User: The target is a bacterial cupin domain-containing protein.

Target sequence: MTKPPTIDQLVDHLQLEAHPEGGFFKETWRSELTLPSSALPGHPGLRNAGTSIIYLLPAGEVSALHRVRSDELWLHQLGDPLRLELCADSDGEFEERLVGPPPQGQLQALVPAGWWQTATPTEGPAGYSLVGCLVVPGFDFEDFEMLPAADHRNNS

Starting minibinder sequence: SNEEDQARVEKLFRYIDYYRFVIQRDKNLIEAGRDSEFIKKAREKNIEEMKQNIIDAKEELKLYQ

Reply: Every structure and effect described here comes from computed predictions rather than measurements.

User: The first design swaps Y to S at position 15, where the binder's first helix rests on target F141. True or false: predicted binding changes very little.

Reply: True. Serine only grazes F141, which suggests the tyrosine's packing is dispensable. The starting sequence remains the parent, the best design so far and the base for the next swap.

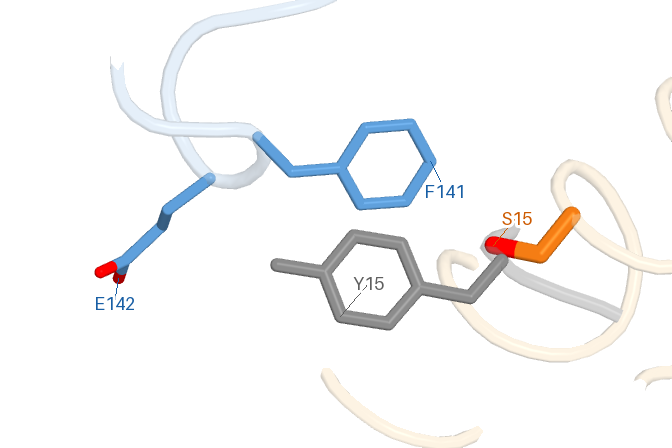
Y to S at position 15 beside target F141 and E142, with the old side chain gray, the new one orange and target residues blue. The close-ups each come from a single predicted structure, whose polar contacts are dashed; the text counts only contacts that most of the models share.

User: In the second helix, binder R43 lies against target F24 and forms a salt bridge with E61. Does R to S at position 43 give the target a stronger partner?

Reply: No, a weaker one is predicted, so R43 stays. The design has no reliable placement on the target, probably because serine has neither the reach nor the charge for those contacts.

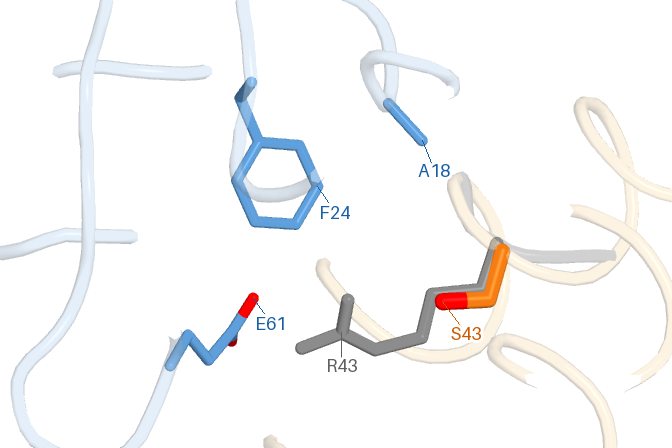
R to S at position 43, laid onto the parent's pose, with target A18, F24 and E61.

User: Binder D26 has no steady target contact. What would you expect from D to R at position 26?

Reply: Expect weaker binding, likely, so the parent stands. The bound arrangement becomes uncertain, and the contacts don't explain why.

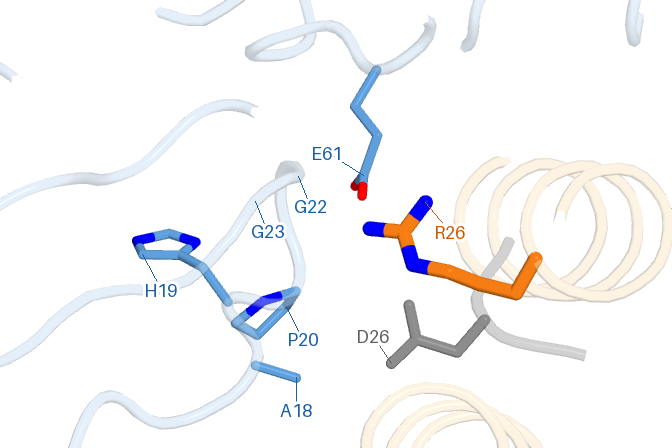
D to R at position 26, with target A18, H19, P20 and E61.

User: Binder E49 sits near target E17, another negative charge. Pick the word for binding after E to Y at position 49: stronger or weaker?

Reply: Neither; it is predicted to be about equal, and E49 stays. Tyrosine finds no lasting contact, and the repulsion it removes seems to cost little.

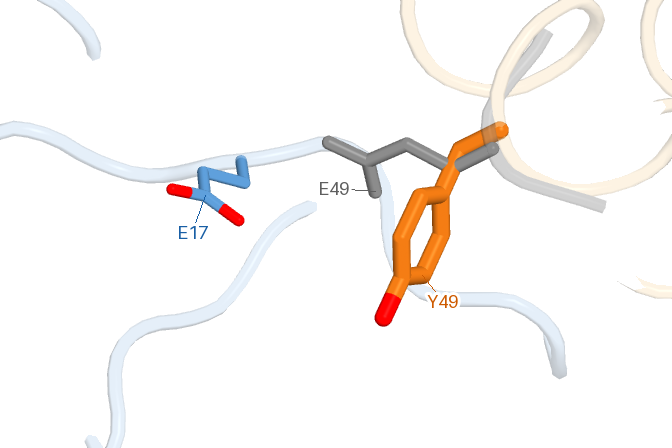
E to Y at position 49, with target E17.

User: S36, in the binder's loop, hydrogen-bonds to target D8. Rate S to A at position 36 as positive, negative or null for affinity.

Reply: Negative, by prediction, so the swap is dropped. No clear docking emerges. Alanine lacks serine's hydroxyl, which points to the bond with D8 as important.

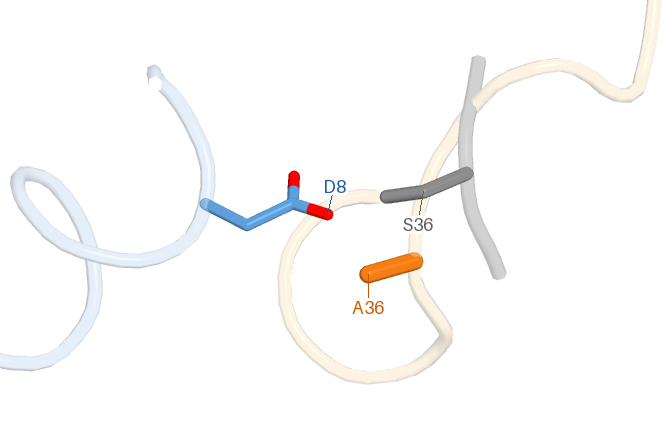
S to A at position 36, with target D8.

User: Binder V22, in the first helix, touches target P20. Is V to L at position 22 an upgrade or a downgrade?

Reply: A predicted downgrade, so V22 stays. The design cannot be placed with confidence; perhaps the longer leucine crowds a spot that valine already fills.

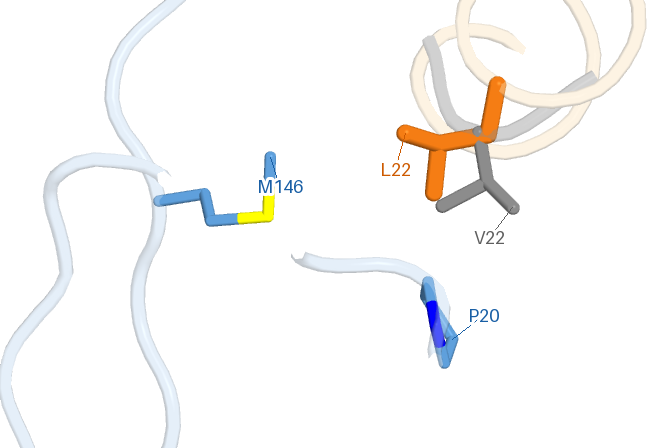
V to L at position 22, with target P20 and M146.

User: S to D at position 36 replaces the loop serine bonded to target D8. True or false: binding changes very little.

Reply: False; modelled binding deteriorates, and serine is kept. The binder's position is unresolved, but aspartate would plausibly repel D8. Like alanine, it also lacks the hydroxyl that can donate a hydrogen bond.

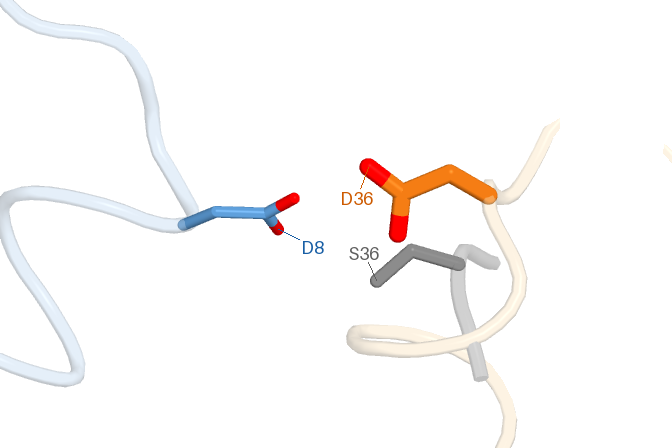
S to D at position 36, with target D8.

User: Binder R25 hydrogen-bonds to the target backbone at P20 and E21. Does R to V at position 25 make a stronger partner?

Reply: No, a weaker one in the predictions, so R25 stays. There is no dependable bound structure. Short, nonpolar valine presumably cannot replace arginine's bonds to that target loop.

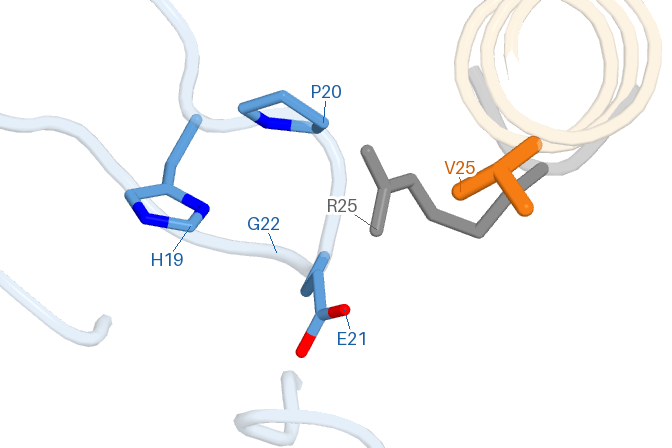
R to V at position 25, with target H19, P20, E21 and G22.

User: Binder Y18, in the first helix, packs against target P20, F141, F144 and M146. What would you expect from Y to M at position 18?

Reply: Expect much stronger binding; this design becomes the parent. Methionine gives up P20 but keeps F141, F144 and M146. Elsewhere, binder R8 gains a salt bridge with target E142, and binder F21 reaches target P148. A flexible side chain may fit this hydrophobic patch better than a rigid ring, letting the helix settle.

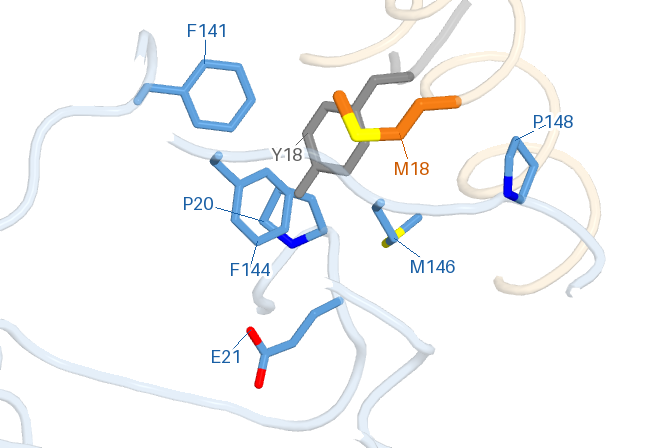
Y to M at position 18, with target P20, F141, F144, M146 and P148.

User: One design combines Y to F at position 19, R to H at position 25 and M to V at position 50. In the parent, Y19 touches target F141, R25 bonds to the backbone of target H19, P20 and E21, and M50 brushes P20. Stronger or weaker?

Reply: Far weaker, by prediction, and none of the swaps is kept. No trustworthy arrangement appears. Losing arginine's backbone bonds is a plausible cause, but the three effects cannot be separated.

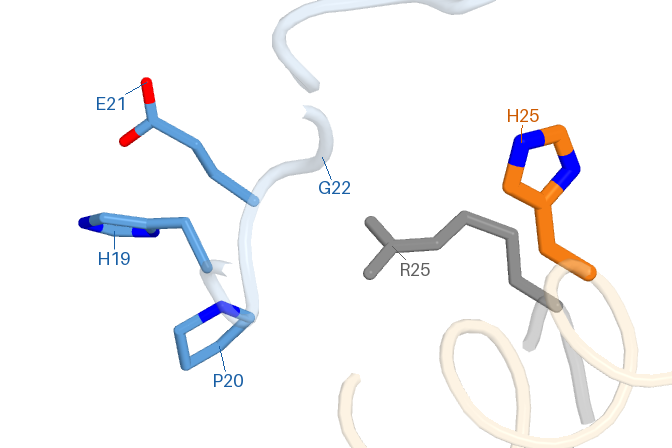
R to H at position 25, with target H19, P20, E21 and G22.

User: Binder K45, in the second helix, forms a salt bridge with target E17. Is K to E at position 45 positive, negative or null for affinity?

Reply: Negative, the predictions say, so K45 stays. Glutamate makes no stable contact, probably because reversing the charge removes the attraction to E17.

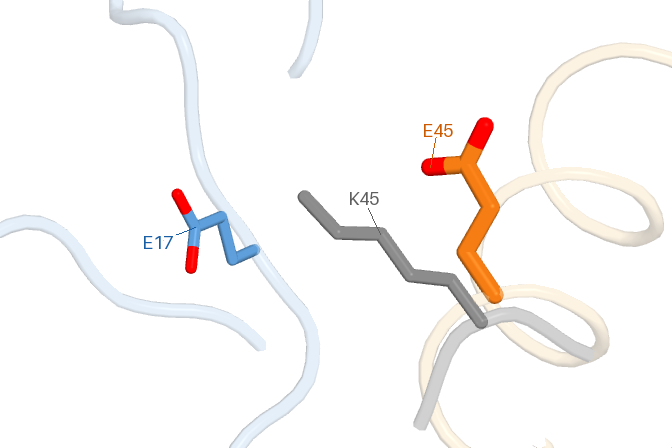
K to E at position 45, with target E17.

User: Binder F21 lies across target M146 and P148. Is F to V at position 21 an upgrade or a downgrade?

Reply: A large predicted downgrade, leaving the parent unchanged. Valine keeps P148 but loses M146, suggesting that it is too small to span the surface the ring covers.

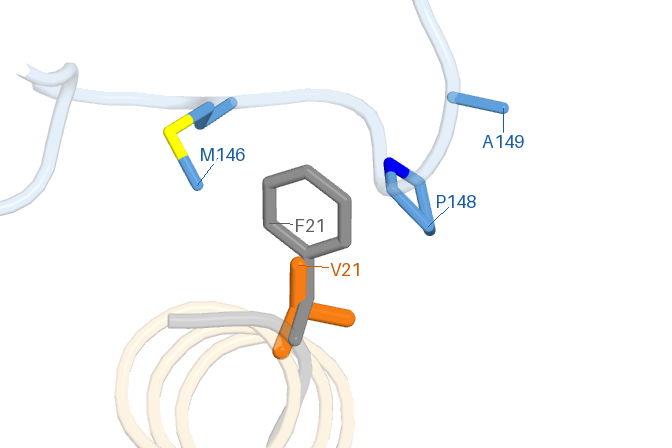
F to V at position 21, with target M146, P148 and A149.

User: Take R to D at position 8, Y to M at position 15 and R to P at position 25 together. Binder R8 pairs with target E142, and binder Y15 rests on target F141 while bonding to the backbone there and at F144. Binder R25 holds the target backbone from H19 to E21. True or false: binding changes very little.

Reply: False; computed binding deteriorates sharply, and the parent stands. The docking is uncertain. Aspartate could repel E142, while proline could distort the helix and forfeit arginine's bonds, but no single swap can be blamed.

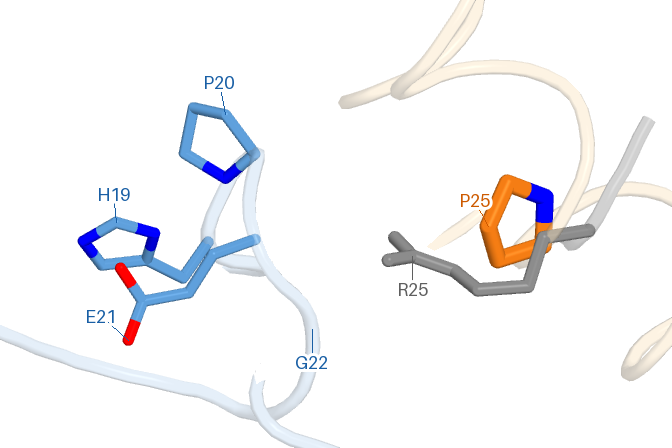
R to P at position 25, with target H19, P20, E21 and G22.

User: Binder N46, in the second helix, touches target A18. Does N to L at position 46 give the target a stronger partner?

Reply: Yes, a stronger partner is predicted, and it becomes the parent. Leucine keeps A18 and adds target P20. Both are nonpolar, so they probably suit a hydrocarbon side chain better than a polar amide.

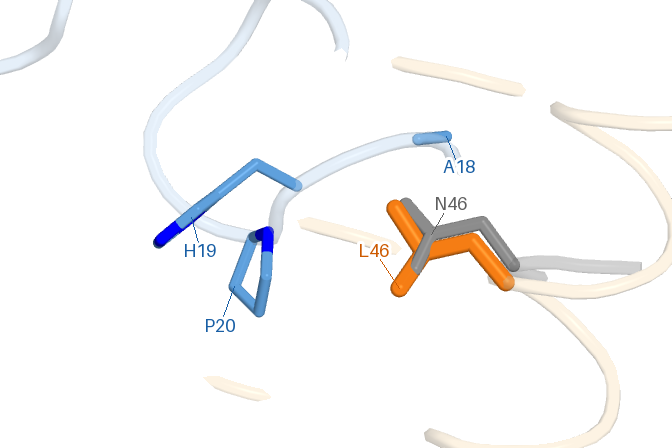
N to L at position 46, with target A18, H19 and P20.

User: Binder K58, late in the second helix, makes no consistent target contact. What would you expect from K to E at position 58?

Reply: Expect roughly unchanged binding, so K58 stays. Glutamate finds no partner either, and the position is probably too remote for its charge to matter.

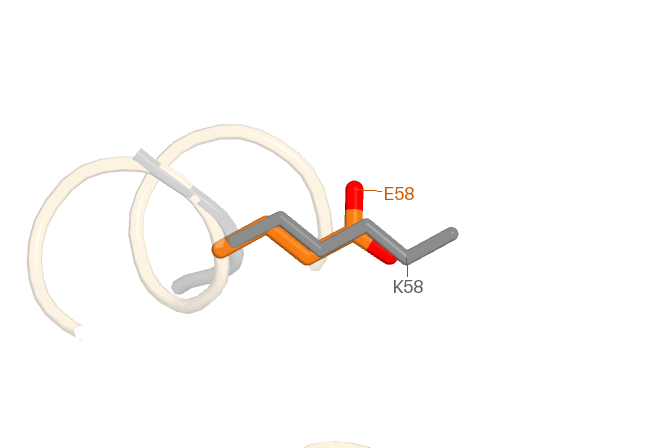
K to E at position 58, with no target residue close enough to be drawn.

User: Y to I at position 15 replaces the tyrosine that leans on target F141 and bonds to the backbone of F141 and F144. Stronger or weaker?

Reply: Neither; predicted binding is about equal, and the parent is retained. Isoleucine holds no steady contact, so those interactions appear to add little, as the serine swap also suggests.

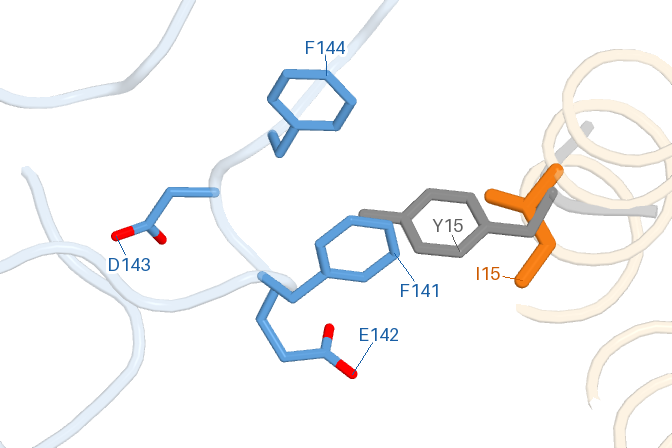
Y to I at position 15, with target F141, E142, D143 and F144.

User: Binder L46 covers target A18 and P20. Rate L to F at position 46 as positive, negative or null for affinity.

Reply: Null, as modelled, so L46 stays. The ring touches target A18, H19 and P20, while binder L29 gains contact with target E61 and binder R43 with target F24. However, binder Y15 loses its bond to target F144, binder Y19 leaves target F141, and binder K45 loses its bridge to target E17. Gains and losses may cancel.

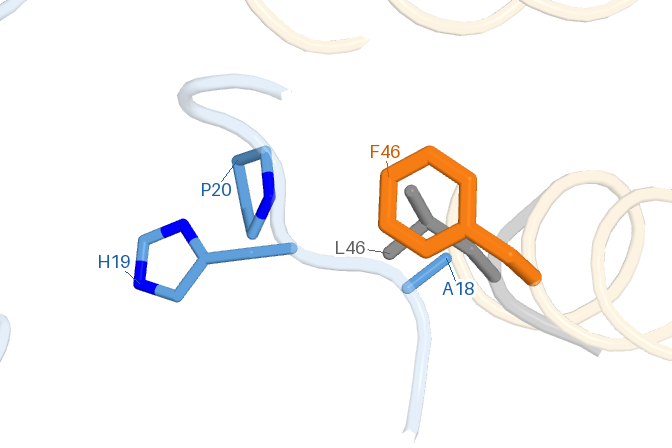
L to F at position 46, with target A18, H19 and P20.

User: Consider Y to F at position 15, Y to F at position 19 and F to L at position 38. Both binder tyrosines touch target F141, and Y15 also bonds to the target backbone at F141 and F144. Binder F38 meets target D12. Upgrade or downgrade?

Reply: A predicted upgrade, and all three swaps enter the parent. Both phenylalanines rest on F141, with F15 also touching target E142 but losing the backbone bonds. Binder L38 meets D8, V11 and D12 on a target helix. Less polar rings may suit F141, and leucine may fit that helix better, but no swap can be credited alone.

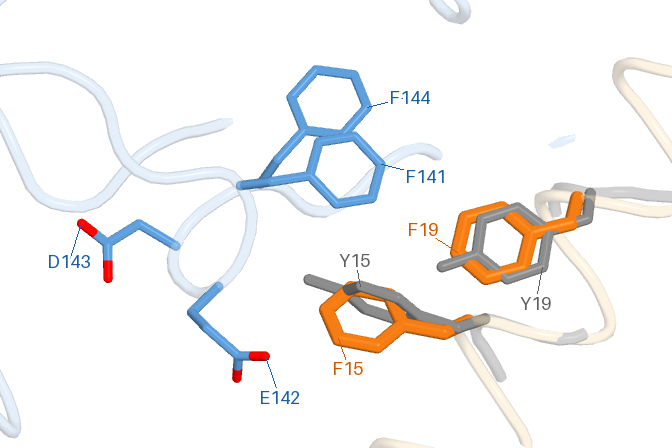
Y to F at positions 15 and 19, with target F141, E142, D143 and F144.

User: Binder E49 still sits near the like charge of target E17. True or false: E to R at position 49 changes binding very little.

Reply: True, in the predictions, so the swap is not kept. Arginine forms a salt bridge with E17 and a hydrogen bond to the backbone of target A18. As with tyrosine, relieving the repulsion brings no clear gain, perhaps because water screens the charges here.

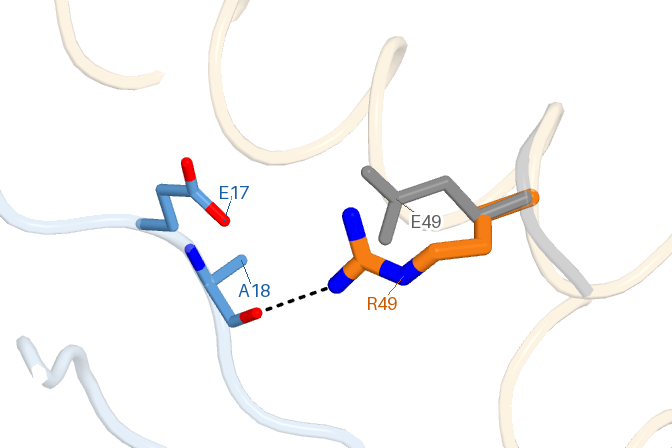
E to R at position 49, with target E17 and A18.

User: Which design ranks best overall?

Reply: The one with Y to M at position 18, N to L at position 46, Y to F at positions 15 and 19, and F to L at position 38. Its interface is confidently modelled, and its predicted binding is far better than the starting design's.

Its sequence: SNEEDQARVEKLFRFIDMFRFVIQRDKNLIEAGRDSELIKKAREKLIEEMKQNIIDAKEELKLYQ

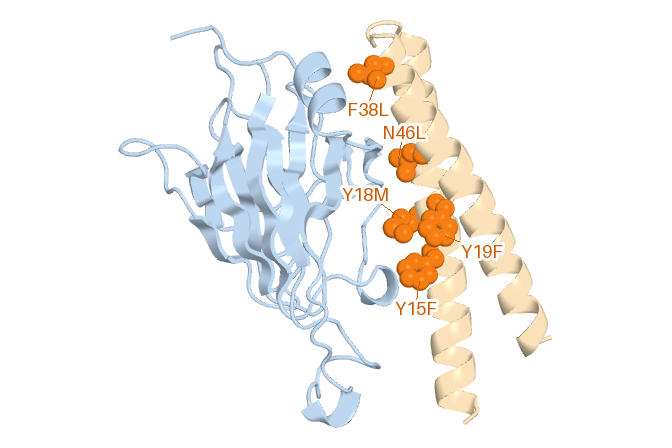
The whole final complex, with the target pale blue, the binder pale orange and side chains that differ from the start as orange spheres.

User: What does this target want from a binder?

Reply: The predictions favor well-sized hydrophobic side chains on both helices. On the first, that means flexible M18 against target F141, F144 and M146, large F21 across target M146 and P148, and compact V22 on target P20. On the second, leucine or phenylalanine at position 46 covers target A18 and P20. Binder F15, F19 and L38 are favored as a set.

They also favor polar anchors: binder R25 reaching the target backbone around P20, binder S36 offering a hydroxyl to target D8, and positive R43 and K45 facing target E61 and E17. Binder positions 15, 49 and 58 tolerate the single swaps tried.

For predicted binding, avoid shrinking the binder's F21, R25 or R43, enlarging V22, removing the S36 hydroxyl, or reversing the charge of D26 or K45.